The target is the T9SS type A sorting domain-containing protein of Lutibacter sp., possibly a single domain of it.

Target sequence: RNFDKNQNLPLGLKTAQDGLINIKIDSLANIDNNLKLYVKDSLTGETYSLKDNPFEMNLAAGDYNNRFSIVFQPRLKTPDEITLKEGFNVASSTSNQIVLNKTIDTQILGIYVYNTLGQVILVQTNNLEDRTITIPINATTGVYILRINTTNGLVSKKIFIE

Starting nanobody binder, numbered sequentially like the target: QVQLVESGGALVQPGGSLRLSCAASGFTLSNATIRWYRQAPGKEREWVAGMIWSNGETSYEDSVKGRFTISRDDARNTVYLQMNSLKPEDTAVYYCNVEKDYDYWGQGTQVTVSS

Predicted complex (target, then binder):
Amino acid sequence: RNFDKNQNLPLGLKTAQDGLINIKIDSLANIDNNLKLYVKDSLTGETYSLKDNPFEMNLAAGDYNNRFSIVFQPRLKTPDEITLKEGFNVASSTSNQIVLNKTIDTQILGIYVYNTLGQVILVQTNNLEDRTITIPINATTGVYILRINTTNGLVSKKIFIE
Amino acid sequence: QVQLVESGGALVQPGGSLRLSCAASGFTLSNATIRWYRQAPGKEREWVAGMIWSNGETSYEDSVKGRFTISRDDARNTVYLQMNSLKPEDTAVYYCNVEKDYDYWGQGTQVTVSS
């Protein structure tokens, strides 16, 4: 059974008084020690790691049934925080598939693959919304250039297809 | 096509008011989380305010509490940021962000508070 790191586990929270709240992990069971856990605050979009420190926040009295959740990936970083080049990572590249991970909060407009002669061998303009982007391809083993066109600019990466 | 468009930014005197709009096309704002950010020249983009559409829950950055209010118009598929008692420190480009199936960002609208 595969663990889905894209899961969002809602938290219900009710406070009778204004004050500091504290959320921490008391114990972990049936979970890989390498798994990262975060509290997500939906109103700010921020994520807070729970592995090393509890989450703390001052809250007014009230019900917070839709604001906080447990997630297993940190928030996407803004273009102010990292460069486009830092925000894209090729997780795998084979003759049949390239897998691209996005860690930057930008919209991808198109993905292009070029051979070393500068010829375009693939263009993909659909299915670009996810953090993990699958790029079906038919390519021989060798060096290629992956170009990613985004609303924040262009990035090129040299890749090796196996 | 999916778009978010901010509007309503202007030059205004200290103590004045502005209402910013964030209009969505190509998708609905229902079941979304809406956020306003701002970025002053030479500074990092900062969160200003947020709203959970489904229940209307809101939160504000401390420096804008009591002065700024998020509201919505379901029929126009639009979110507003009412900005009162504006200060020179509020000068920035204001961005609308909507989280639904993925994050949508607008292009920003310039607010300048100067005498």

All structures and binding effects described here are predicted by computation, not measured in a laboratory.

The first step is D103→N in the binder's CDR3, where the aspartate sits near another negative charge, the target's D105. The replacement is predicted to make the nanobody bind better. N103 packs against D105, although the binder's Q39 loses a hydrogen bond to target D80. Asparagine is about the size of aspartate but neutral, so relief of repulsion is the likely gain. This becomes the working design, the best so far and the base for further replacements.

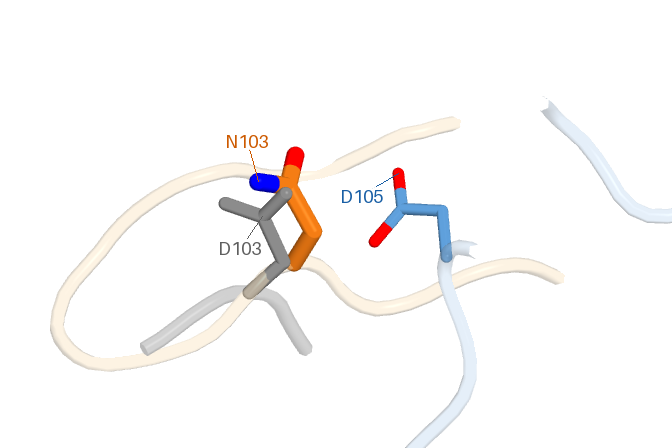
D103→N beside target D105, with the old side chain gray, the new one orange and target residues blue. Dashes in these pictures mark polar contacts in a single prediction; the text goes by what most predictions agree on, which may be fewer bonds.

Next is I52→D in CDR2. The isoleucine lies against the target's L43, N66 and R67. Predicted affinity declines from that of the working design. The variant cannot be placed on the target reliably, so its contacts are unknown. A nearby arginine might seem to invite an acid, but losing nonpolar cover for L43 probably matters more. I52 stays.

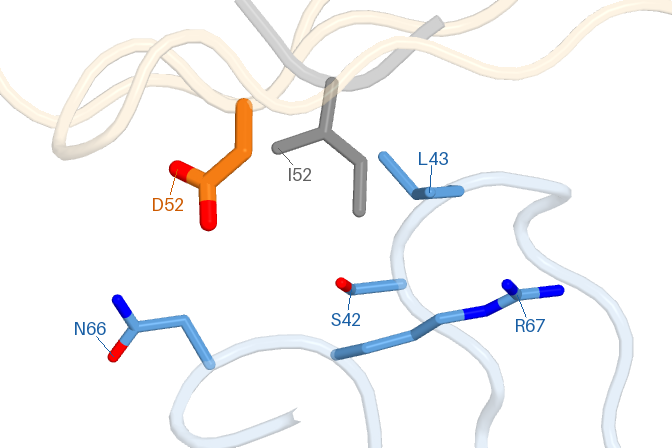
I52→D with target S42, L43, N66 and R67.

R35→K + I52→L pairs that position with one in CDR1. R35 hydrogen-bonds to the backbone of target S42 and L43 and rests on L43 through G45, despite the nearby positive K40; I52 touches L43, N66 and R67. Under these replacements, modelled binding is far worse, and no dependable binding arrangement emerges. Lysine keeps the charge without arginine's flat, multi-donor end, and leucine branches differently from isoleucine. Either change could be responsible, and both are dropped.

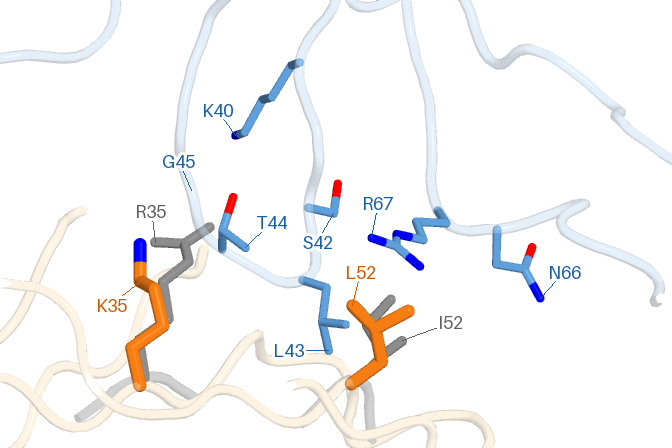
R35→K + I52→L with target K40, S42 through G45, N66 and R67.

In T33→V + N103→D, the CDR1 threonine only grazes target S42, while the asparagine packs against target D105. The pair is predicted to weaken binding. V33 settles against S42, but D103 again puts two negative charges together. The first step makes that repulsion the likely cause, though valine's own effect is not isolated. Neither is kept.

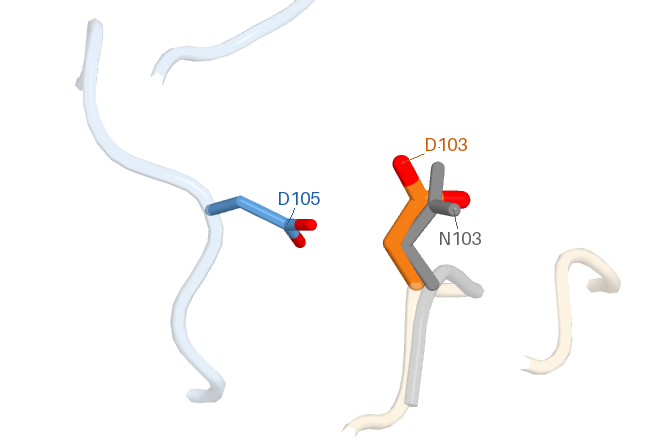
N103→D beside target D105.

S59→L alters a CDR2 serine that hardly reaches the target's L43. Computed affinity improves on the working design. L59 packs against L43, while the binder's R35 gives up its hydrogen bond to that residue's backbone. The larger nonpolar side chain plausibly shields more of the target leucine from water. L59 joins N103 in the working design.

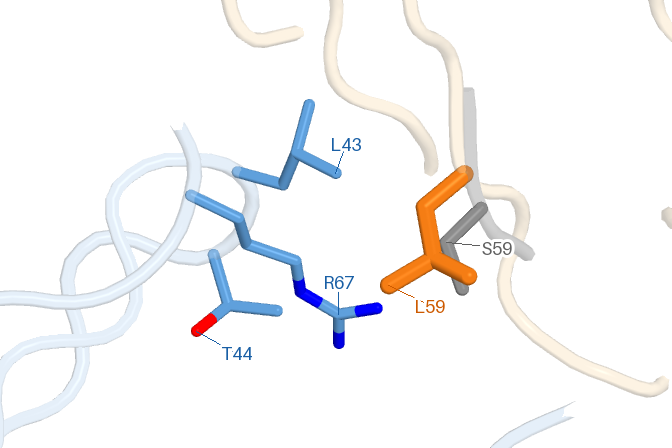
S59→L with target L43, T44 and R67.

The following step, T33→Q, lengthens a side chain now resting against target S42. Predicted binding is essentially unaffected. Q33 keeps the packing and adds a hydrogen bond to S42, and the binder's N103 makes closer contact with target D105. A new hydrogen bond may simply replace one made to water, for little net gain. T33 is retained.

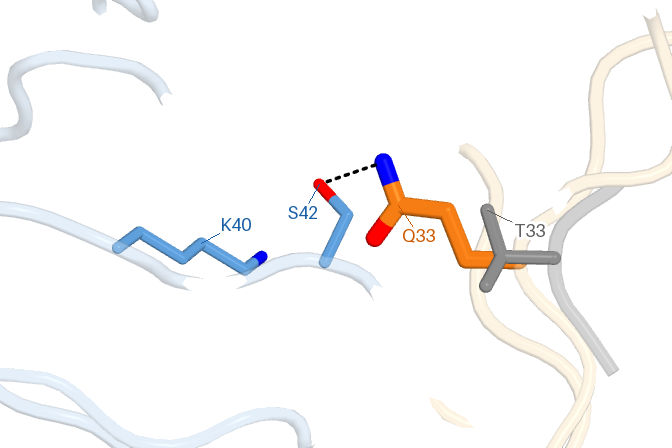
T33→Q with target K40 and S42.

N55→H + L59→F puts two rings into CDR2, where N55 skims target N66 and L59 leans on target L43. The nanobody is predicted to bind far worse. H55 packs and hydrogen-bonds with N66, F59 still meets L43, and N103 gains packing on target D105. However, the binder's I52 loses L43, its R35 loses G45, and its R45 loses a backbone hydrogen bond to D80. Added bulk may shift the whole binder, though neither ring can be singled out. Both are discarded.

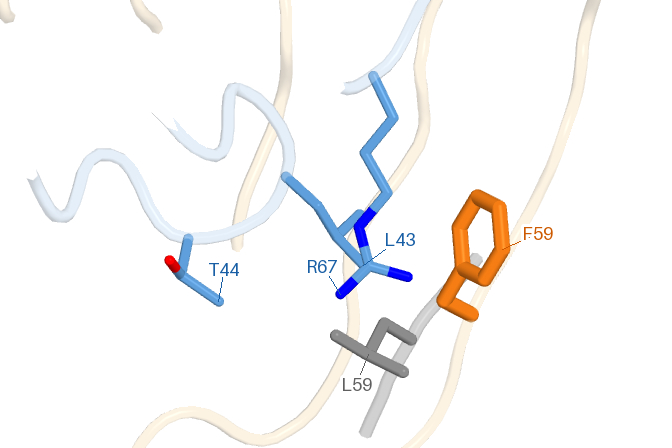
L59→F with target L43, T44 and R67.

L59→R changes the leucine alone, again starting from its contact with target L43. Predicted affinity falls far below the working design. R59 no longer packs on L43 and lies near the target's positive R67. Lost nonpolar contact and added repulsion probably outweigh the hydrogen bond that binder R35 regains to the L43 backbone. L59 stays.

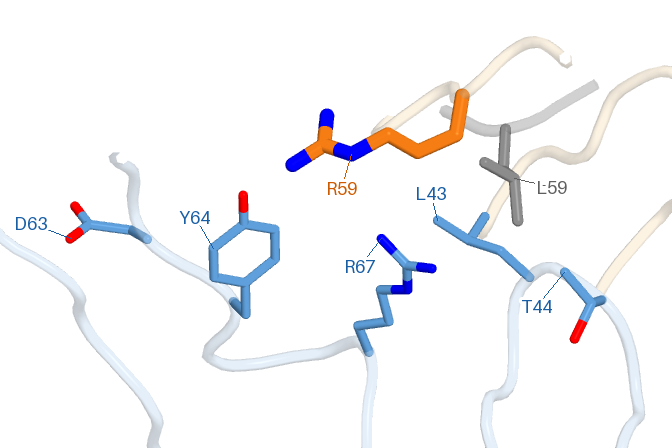
L59→R with target L43, T44, D63, Y64 and R67.

G50→F adds a side chain to a CDR2 glycine in faint contact with target L43. Under this replacement, modelled binding is far worse, and the variant finds no trustworthy position on the target. The glycine probably leaves room for the loop carrying L43, which a phenyl ring would crowd. G50 remains.

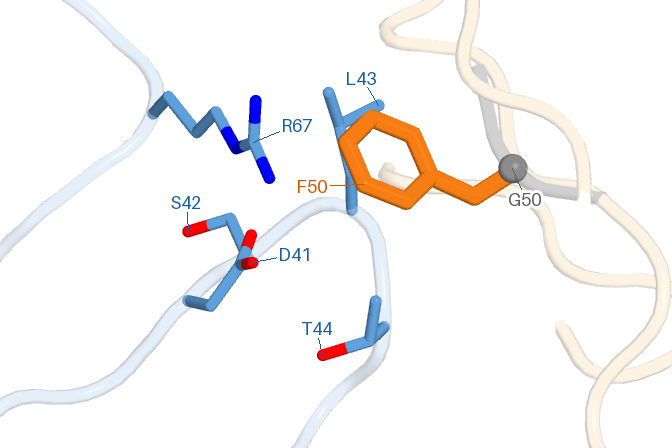
G50→F laid onto the working design's pose, with target D41 through T44 and R67.

Y102→A trims a CDR3 tyrosine that lies against target E129. The binder is expected to bind about as well as before. A102 makes no lasting contact with the target, which suggests that the ring's packing on E129 contributes little in this design. With nothing gained, Y102 is kept.

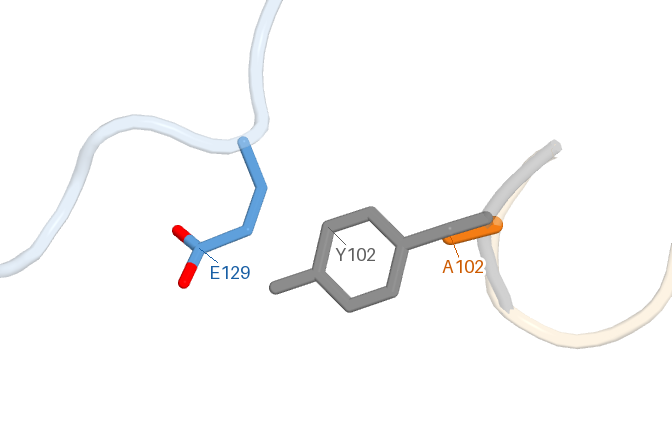
Y102→A beside target E129.

Then comes R35→L + I52→Q. The arginine, near target K40, bonds to the S42 backbone and packs on T44 and G45; the isoleucine covers L43, N66 and R67. Computed affinity drops steeply from the working design, with no reliable complex to inspect. Leucine removes a like-charge pairing but cannot supply the arginine's hydrogen bond, and glutamine brings polarity to L43. Both are plausible costs that this step cannot separate, and neither replacement is adopted.

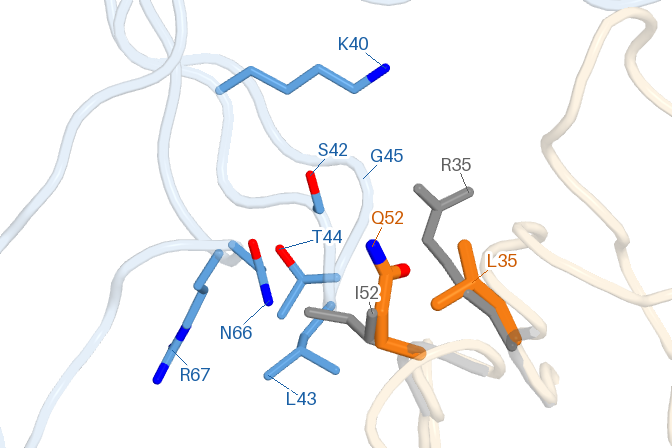
R35→L + I52→Q laid onto the working design's pose, with target K40, S42 through G45, N66 and R67.

I52→T keeps the branching of the residue touching target L43, N66 and R67, but makes it smaller and more polar. Predicted binding is worse. T52 reaches only L43, while binder R35 trades packing on G45 for a hydrogen bond to the L43 backbone. Isoleucine's size and nonpolar surface seem useful for spanning both target loops, and it stays.

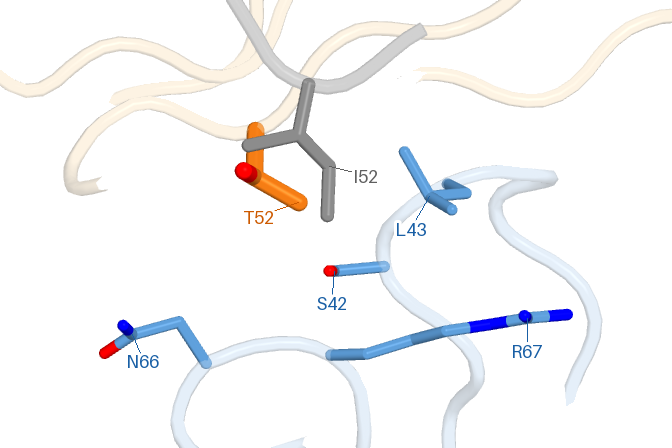
I52→T with target S42, L43, N66 and R67.

T33→H + L59→I changes the binder residues resting on target S42 and L43, respectively. Together they are predicted to make binding far worse. The variant's placement is too uncertain for contacts to explain why. A rigid ring at 33 or branching closer to the backbone at 59 might fit poorly. The working design stands.

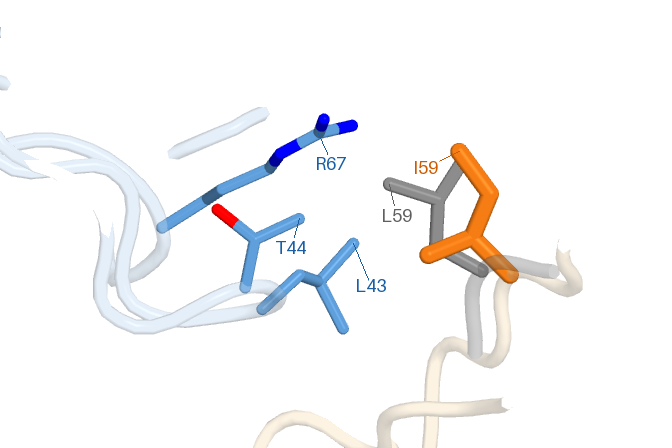
L59→I with target L43, T44 and R67.

In L59→S + N103→E, the leucine packs on target L43 and the asparagine is only lightly touching target D105. Modelled affinity declines sharply from the working design. S59 still contacts L43, with less surface to offer, and E103 returns a negative charge to the vicinity of D105. The pair probably undoes both earlier gains, and it is set aside.

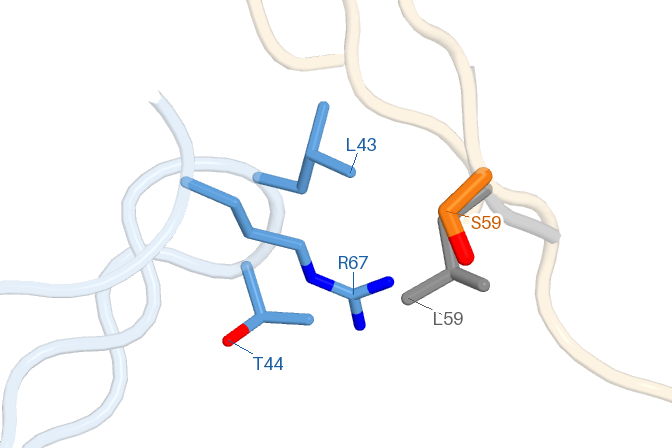
L59→S with target L43, T44 and R67.

I34→V + D101→K alters a CDR1 residue and a CDR3 residue, neither in steady contact with the target. Under these replacements, predicted binding is better. The new side chains make no steady contact either, but the binder's Y102 now packs against target D130 and hydrogen-bonds to it. The effect seems indirect: CDR3 may settle differently, or the charge reversal may suit the acidic E129 and D130. Neither replacement can take the credit alone, and both enter the working design.

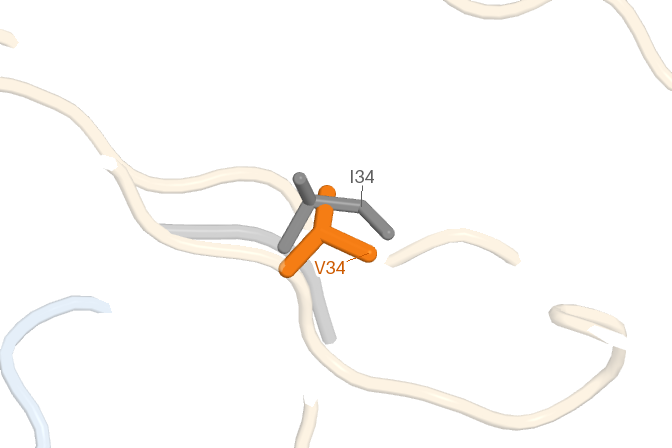
I34→V, with no target residue close enough to be drawn.

L59→V + Y102→R replaces the leucine on target L43 and the tyrosine that touches target E129 and D130 and hydrogen-bonds to the latter. The pair is predicted to make the nanobody bind worse. V59 still meets L43, but R102 packs on target Q107 instead of pairing with the acids. The binder's R35, W47 and W105 also lose packing on target G45, L43 and D105, respectively. A shorter side chain at 59, the lost tyrosine contacts, or both may loosen the fit. Neither is kept.

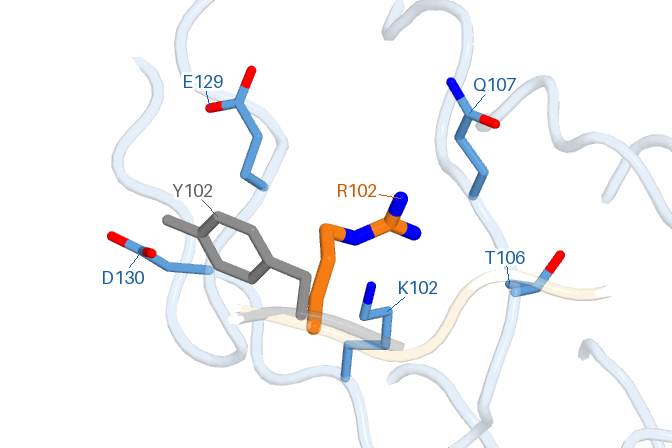
Y102→R with target K102, T106, Q107, E129 and D130.

The best design overall carries I34→V + S59→L + D101→K + D103→N. It is predicted to bind far better than the starting nanobody, although its modelled interface is only moderately certain.

Final sequence: QVQLVESGGALVQPGGSLRLSCAASGFTLSNATVRWYRQAPGKEREWVAGMIWSNGETLYEDSVKGRFTISRDDARNTVYLQMNSLKPEDTAVYYCNVEKKYNYWGQGTQVTVSS

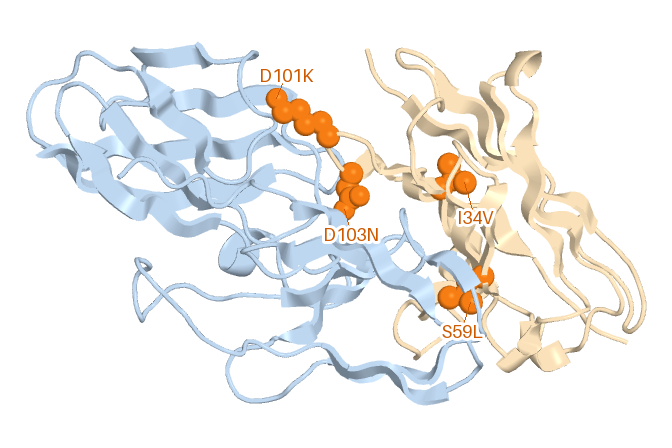
The final complex, with the target pale blue, the binder pale orange and side chains that differ from the start as orange spheres.

The predictions favor a binder that fits closely around the target's S42–T44 loop, especially L43. The binder's W47, I52, E57 and L59 surround that leucine, with isoleucine at 52 and leucine at 59 the best choices tried. Glycine at 50 appears to leave necessary space. R35, Y37 and W47 hydrogen-bond to the loop's backbone, while E99 forms a salt bridge with target K40 and R45 makes a backbone hydrogen bond to target D80. Of these, only R35 is varied, and always with position 52, so the case for keeping them rests mainly on modelled contacts.

Near target D105, the predictions favor a neutral, polar asparagine at 103, which hydrogen-bonds to it in the final model, as does the binder's W105. Valine at 34 and lysine at 101 are favored as a pair, with Y102 against target E129 and D130, though that tyrosine is dispensable before the pair arrives. Position 33 accepts threonine or glutamine. The changes to avoid, by these predictions, are an acid at 103, a positive charge at 59 near target R67, small polar or acidic residues at 52, and a bulky ring at 50.